Biochemist: The target is an HPr-rel-A system PqqD family peptide chaperone from Victivallales, or possibly one domain of it: MFLNPQIVFRREFDGSGLLFHPDTGEVFALNPTAAAICELIAAGERDEAELLNSLARSTRLPPEAPADLRTFLAQLRRRGFLTE

The starting nanobody, numbered sequentially, is: QVQLVESGGGLVQAGGSLRLSCAASGRTSGIDATGWFRQAPGKEREIVGAIYSRDGSTYYADSVRGRVTISRDYAQNTVYLQMNSLKPEDTAVYYCAAVKSIFAIQAYDPEDYRYWGQGTQVTVSS

A model of the two together, with the target as the first chain:
């Protein structure tokens, strides 16, 4: 998986993030853990297990994290923020 | 787990008002958004509005803007949908829904919502 090269991802100073799709003009706010996932994808991490392992190095993850990540990635795909 | 129960639906004349309640129970800490959706016969489920826990902001669909208000009672874990100036077009089953996720993105679509109530019927007669 990859971030769509035509979208804008920015991480804010407080650790939160923003996603902007120029075709729709909409801005979507991300909490810090969601922004960290987008940053890892941008850095070349390709699958859910890698994303979870990398995030777990700096954050304790609850048991719901794998399901929550799957849902989040589906949300990004539906909005055109992810490509194959 | 989160359970949501809607109440306050019923039959009302056009121009009237109705307040729906969405009571949340179970593991309710960490809810990021509570949304109201509706589904008329033969139509897809559509958002009416939402309230977001991060900043308390609200969103309203254009079809209801100016006629609805979403508010929250934190002490009772309840979100309200106040509907005014009701029209026959507002006839639908109304659903309360919630987002609880450690990876939060601002949610507008039914697919973004994990927990759903059973629905409450609102019927607006002419």
């Amino acid at each position: 998986m990859f971030l769509n090269p035509q979208i804008v991802f920015r991480r804010e100073f407080d650790g939160s993030g923003l996603l902007f799709h120029p075709d729709t003009g909409e801005v979507f706010a991300l909490n810090p853990t969601a922004a960290a996932i987008c940053e890892l994808i941008a850095a070349g991490e390709r699958d859910e297990a890698e994303l979870l392992n990398s995030l777990a190095r700096s954050t304790r993850l609850p048991p719901e994290a794998p399901a929550d990540l799957r849902t989040f990635l589906a949300q990004l795909r539906r909005r055109g923020f992810l490509t194959e | 787990q989160v359970q949501l129960v809607e109440s306050g639906g019923g039959l009302v004349q056009a121009g009237g008002s109705l307040r729906l309640s969405c009571a949340a129970s179970g593991r309710t800490s960490g809810i990021d958004a509570t949304g109201w959706f509706r589904q008329a016969p033969g139509k897809e489920r559509e958002i009416v509005g939402a309230i977001y826990s991060r900043d308390g902001s609200t969103y309203y669909a254009d079809s209801v803007r100016g006629r609805v208000t979403i508010s929250r009672d934190y002490a009772q874990n309840t979100v309200y949908l106040q509907m005014n100036s009701l029209k026959p077009e507002d006839t639908a089953v109304y659903y309360c829904a919630a987002v609880k996720s450690i990876f939060a993105i601002q949610a507008y679509d039914p697919e973004d919502y994990r927990y759903w109530g059973q629905g409450t019927q609102v019927t607006v007669s002419s």

Structural biologist: The structures and binding changes described here are computational predictions, not observations.

Biochemist: What does R54N+R114Q do to the nanobody?

Structural biologist: R54 in CDR2 grazes the target's S16, and R114 in CDR3 forms a salt bridge with the target's D68. The pair gives a predicted loss. No reliable pose emerges, though losing the salt bridge is a plausible cause.

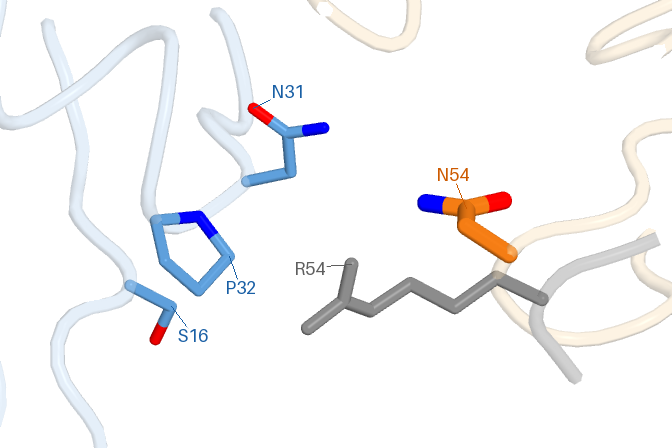
R54N near target S16, N31 and P32, with the old side chain gray, the new one orange and target residues blue. In every panel, a dashed line is a polar contact in that particular model; only those that persist from model to model count as bonds in the text.

Biochemist: And Y108F+D109G, both in CDR3?

Structural biologist: Y108 rests on the target's F28, while D109 pairs with its R78. The predicted effect is negative. The pose is uncertain, but glycine cannot replace that charge pairing.

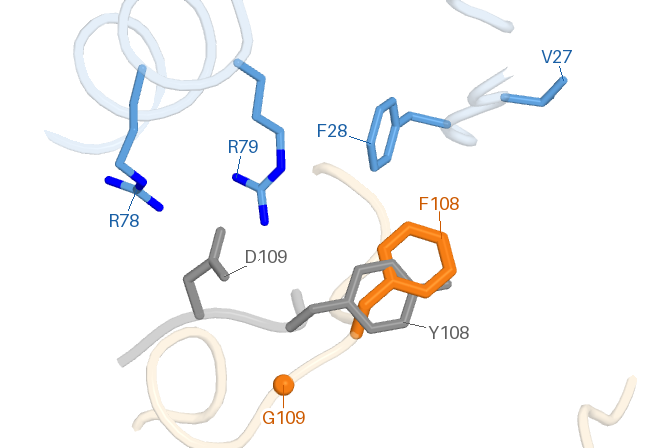
Y108F+D109G with target V27, F28, R78 and R79.

Biochemist: What about R54M+I102K?

Structural biologist: Besides R54's light contact, this alters CDR3's I102, which lies against target P62 and A65 and hydrogen-bonds through its backbone to N31, T33 and D68. A large loss is predicted, with no dependable pose. Lysine's charge may suit that nonpolar patch poorly.

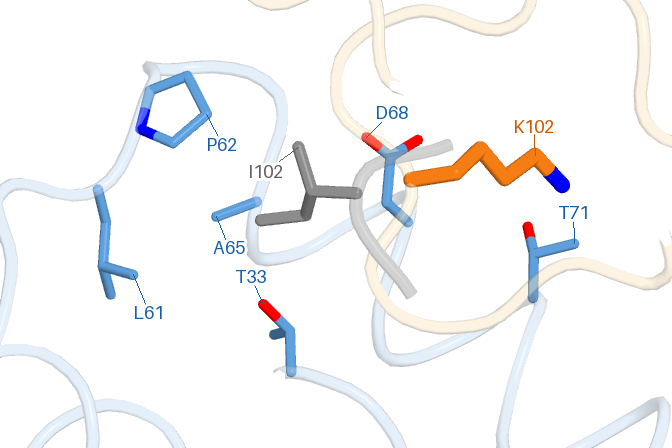
I102K with target T33, P62, A65 and D68.

Biochemist: How does R54E+S101Y fare?

Structural biologist: R54 skims the target's S16, and S101 in CDR3 skims its D68. The pair is expected to reduce affinity sharply. The variant cannot be placed confidently, and such faint contacts don't explain the drop.

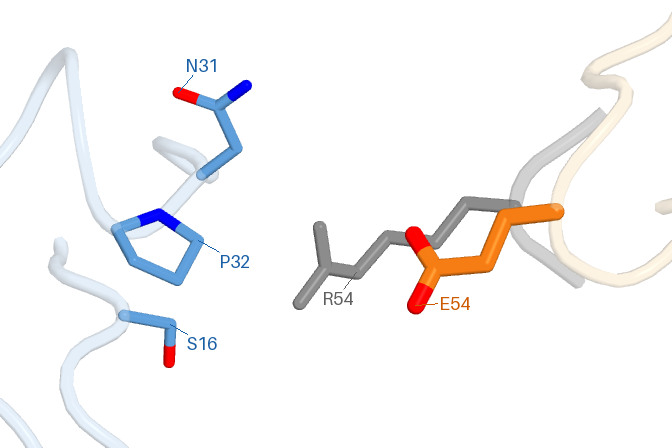
R54E, laid onto the earlier design's pose, with target S16, N31 and P32.

Biochemist: What happens with A107G?

Structural biologist: This CDR3 alanine has no lasting target contact. The edit brings a predicted gain and gives us a new incumbent. Glycine makes no steady contact either, but binder I102 now reaches target E64, and binder E111 forms a salt bridge with R78. Added backbone freedom may let the loop settle better.

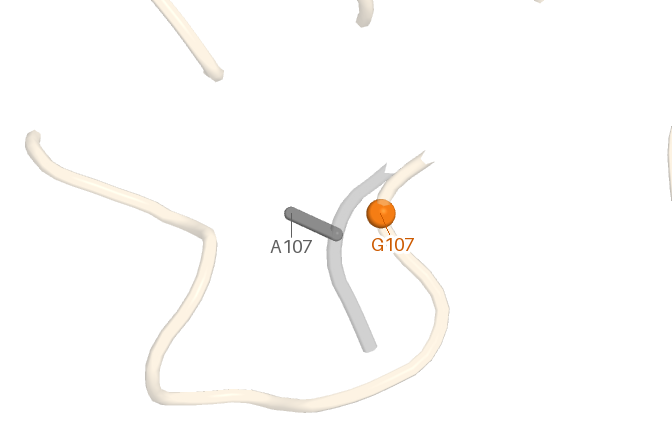
A107G, with no target residue close enough to draw.

Biochemist: What does F103Q+I105V do to that incumbent?

Structural biologist: F103 sits in a largely hydrophobic pocket formed by target T33, A34, I37, L55, A65, D68, L69 and F72. I105 lies against target F28, L30, F72 and Q75. The predicted effect is strongly negative, and the pose is unresolved. A polar glutamine and a shorter valine probably leave both sites poorly filled.

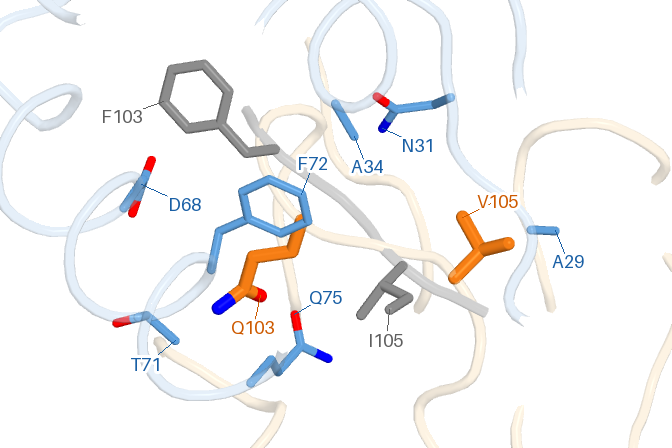
F103Q+I105V with target A29, N31, A34, D68, F72 and Q75.

Biochemist: And S101Q+D109Y?

Structural biologist: S101 brushes target N31 and D68, and D109 now pairs with both R78 and R79. These edits are expected to reduce affinity, so the incumbent stays. Q101 remains marginal, and Y109 only grazes target E26 and R79. The missing salt bridges are the likely cost.

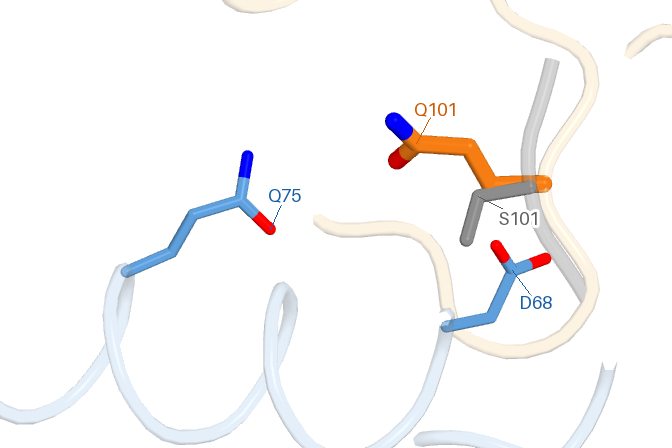
S101Q with target D68 and Q75.

Biochemist: Where does I105F+D112N lead?

Structural biologist: I105 occupies the target's patch around F28 and F72, while D112 hydrogen-bonds to its Q75 and forms salt bridges with R78 and R79. The result is a large predicted loss without a trustworthy pose. A rigid ring may crowd the patch, or the neutralized aspartate may be responsible.

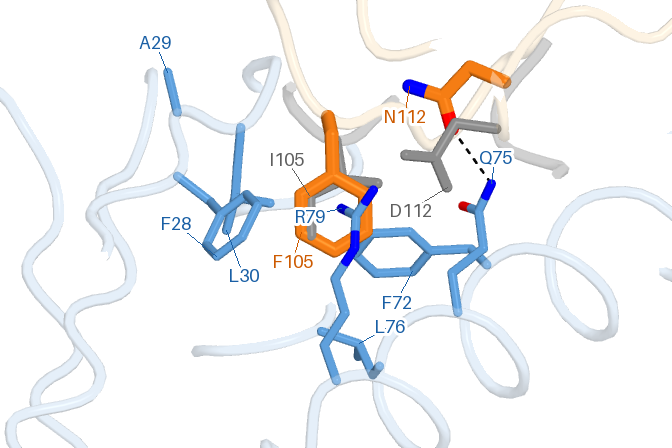
I105F+D112N with target F28, L30, F72, Q75 and R79.

Biochemist: What about A104G alone?

Structural biologist: A104 nestles against target N31 and hydrogen-bonds to it through the backbone. The predicted effect is negative. Glycine keeps those bonds but loses the packing, and binder D109 lets go of target R78. The methyl group probably helps seat the loop.

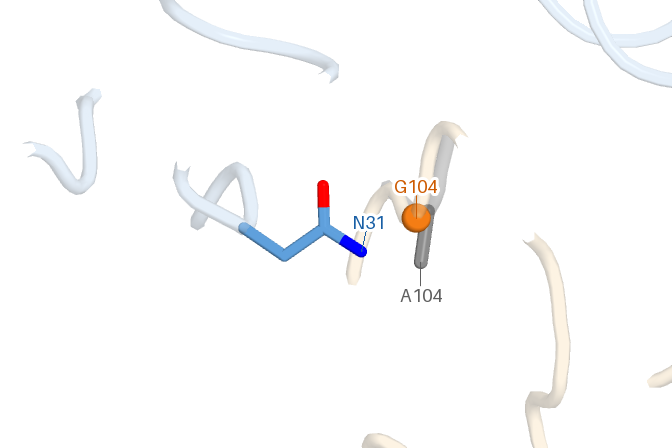
A104G beside target N31.

Biochemist: How does S101Y+F103H turn out?

Structural biologist: S101 lightly contacts target N31 and D68, and F103 fills the hydrophobic pocket. A loss is predicted. The pose shifts: H103 hydrogen-bonds to target N31 instead of occupying the pocket, while Y101 settles on T33, P62 and A65, partly taking over from binder I102. Histidine may be too polar for that pocket.

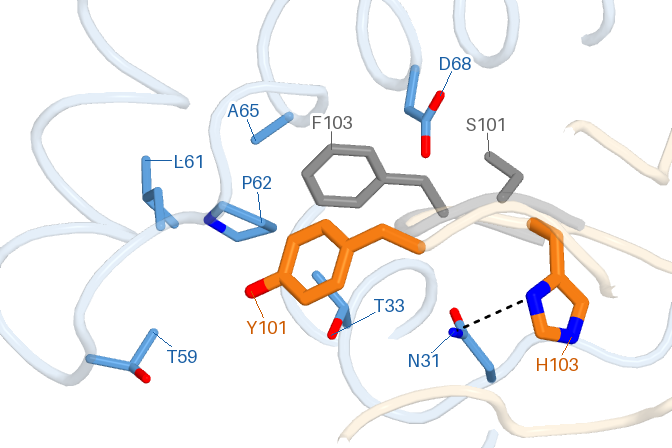
S101Y+F103H with target N31, T33, P62, A65 and D68.

Biochemist: And Y108M+E111D?

Structural biologist: In the incumbent, Y108 only brushes target V27, while E111 leans on R78 and pairs with its charge. This is expected to reduce affinity. M108 finds no steady partner, D111 only grazes target Q75 and R78, and binder D109 loses its bridge to R79. Aspartate may be too short at 111.

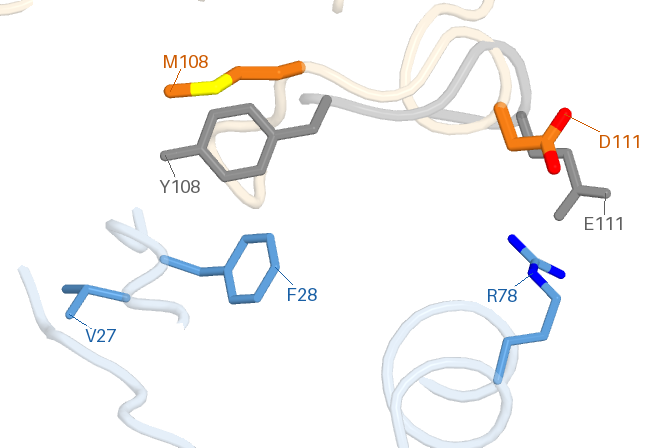
Y108M+E111D with target V27, F28 and R78.

Biochemist: What comes of I105M+Y108R?

Structural biologist: I105 contacts target F28, L30, F72 and Q75, and Y108 skims V27. The predicted effect is positive, making this the incumbent. M105 keeps the same partners. R108 forms a salt bridge with target E26, hydrogen-bonds to V27's backbone and rests on F28, although binder E111 and D112 lose their bridges to R78 and R79, respectively. Methionine's flexibility or arginine's new contacts could each explain the gain.

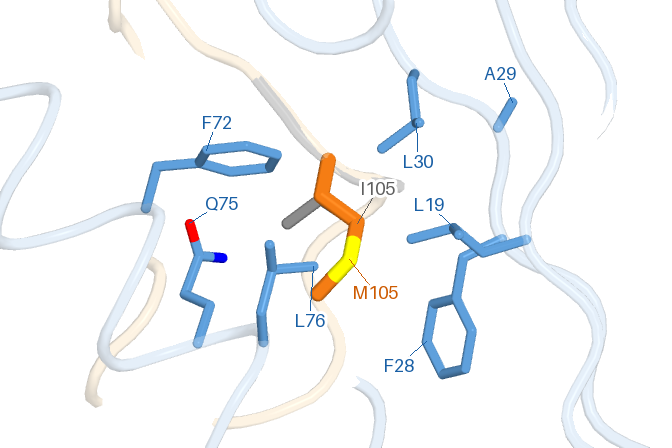
I105M with target L19, F28, L30, F72, Q75 and L76.

Biochemist: What about F103Y+R108Y?

Structural biologist: F103 holds the pocket, and R108 engages target E26, V27 and F28. The predicted loss is large. Y103 keeps the same neighbors, while Y108 retains V27 and F28 but lacks the salt bridge, and binder D109 parts from R78. Since earlier incumbents had tyrosine at 108, I suspect the hydroxyl buried at 103, but the trial doesn't isolate it.

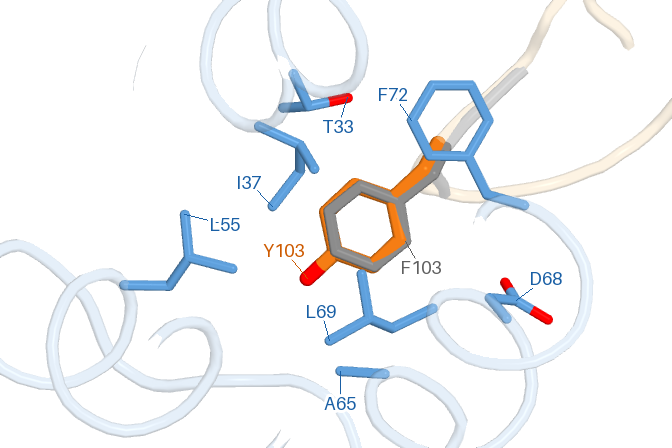
F103Y with target T33, I37, L55, A65, L69 and F72.

Biochemist: And S101Y+Q106F?

Structural biologist: S101 sits at the fringe of target N31 and D68. Q106 lies on target A29 and hydrogen-bonds to its backbone. The pair is expected to enhance affinity and becomes the incumbent. Y101's backbone bonds to N31, and F106 keeps the packing and backbone pairing with A29. Binder D32 in CDR1 also engages N31, and R54 reaches target D14, while R108 loses its contacts with E26, V27 and F28. Slight reseating of the loops may be the benefit, though neither edit can take sole credit.

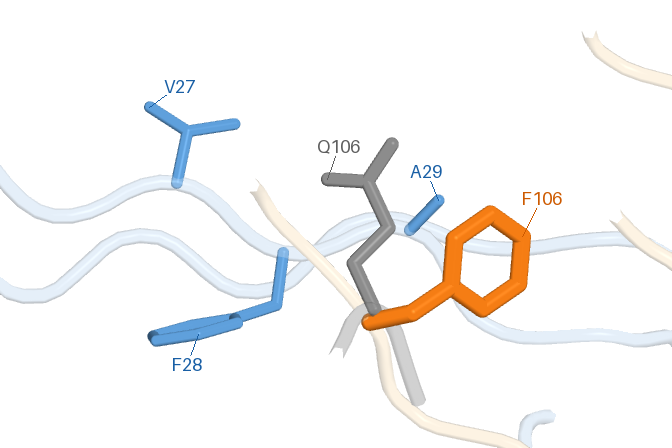
Q106F with target V27, F28 and A29.

Biochemist: How does M105S+F106Q compare?

Structural biologist: M105 now reaches target L19, L76, R79 and F81 as well as its earlier partners, and F106 lies on A29. The predicted effect is strongly negative, with no convincing pose. Serine probably leaves that broad, mostly hydrophobic site empty, although reverting 106 may contribute.

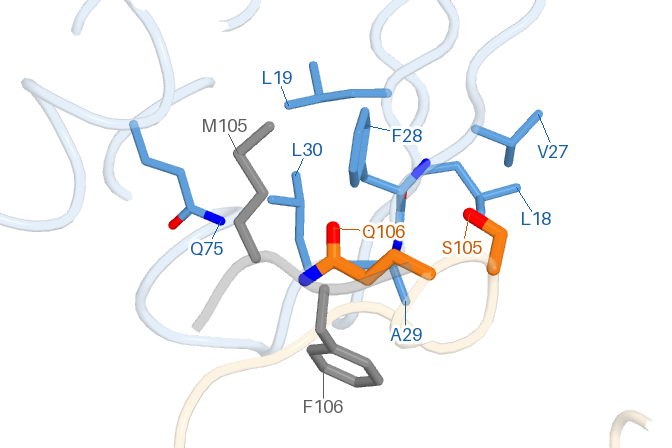
M105S+F106Q, laid onto the earlier design's pose, with target L19, F28, A29, L30 and Q75.

Biochemist: What does Y101W+F106L do?

Structural biologist: Y101 and F106 make backbone bonds to target N31 and A29, respectively. Predicted affinity is essentially unchanged, so the incumbent stays. Both bonds survive and W101 adds contact with target T71, but binder R54 leaves D14, and M105 loses L19 and its bond to Q75. Both positions seem to accept other bulky, hydrophobic side chains.

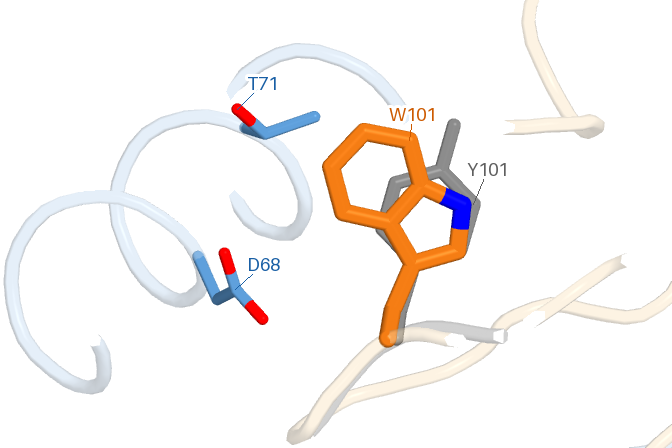
Y101W with target D68 and T71.

Biochemist: And A104G+F106Q?

Structural biologist: A104 sits against target N31, and F106 against A29. This gives a predicted loss. The backbone bonds persist, but G104 no longer packs on N31. Binder D32 and R54 lose target N31 and D14, respectively, although R108 regains E26. The outcome fits the earlier result for A104G alone, leaving the share of F106Q unclear.

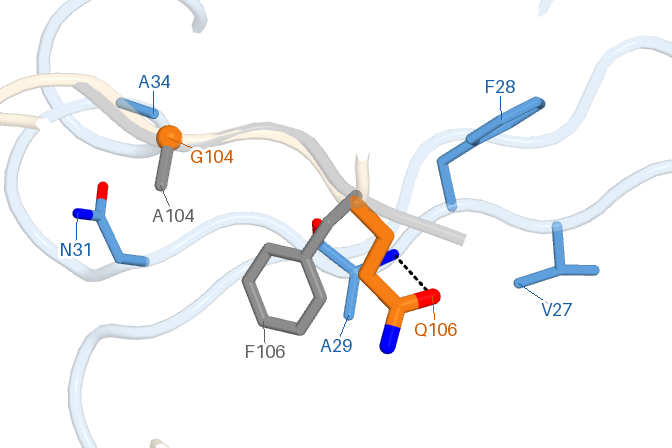
A104G+F106Q with target F28, A29 and N31.

Biochemist: Which design is best overall?

Structural biologist: The incumbent carrying S101Y+I105M+Q106F+A107G+Y108R, with a large predicted gain over the start and a confidently modelled interface: QVQLVESGGGLVQAGGSLRLSCAASGRTSGIDATGWFRQAPGKEREIVGAIYSRDGSTYYADSVRGRVTISRDYAQNTVYLQMNSLKPEDTAVYYCAAVKYIFAMFGRDPEDYRYWGQGTQVTVSS

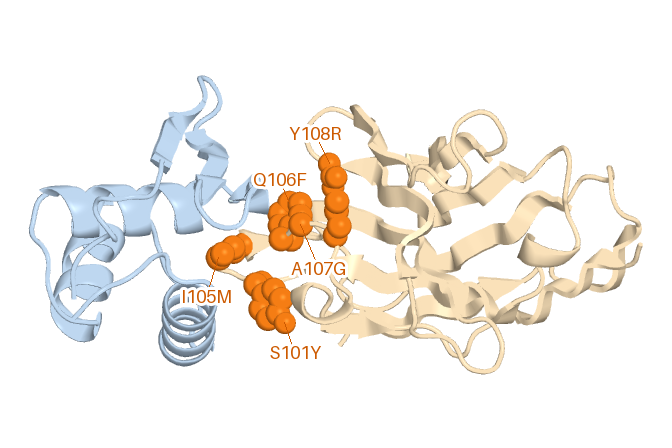
The final complex, with the target pale blue, the binder pale orange and side chains that differ from the start as orange spheres.

Biochemist: What does this target want from a binder?

Structural biologist: The predictions favor a CDR3 with two hydrophobic anchors: phenylalanine at 103, in the pocket around target I37, L55 and L69, and methionine or isoleucine at 105, against target F28, L30 and F72. Around them, the binder's backbone at 101, 102, 104 and 106 bonds to target N31 or A29. The favored side chains are isoleucine at 102, alanine at 104, bulky hydrophobic ones at 101 and 106, and glycine at 107.

At the rim, the predictions favor keeping binder D109, E111 and D112 facing target R78 and R79, R114 opposite D68, and R54 near D14. The value of R108 is uncertain, since its contacts fade in the final design. They argue against polar groups at the anchors, glycine at 104, and removing or shortening the rim's charged side chains, though only the warning about 104 rests on an edit tried alone.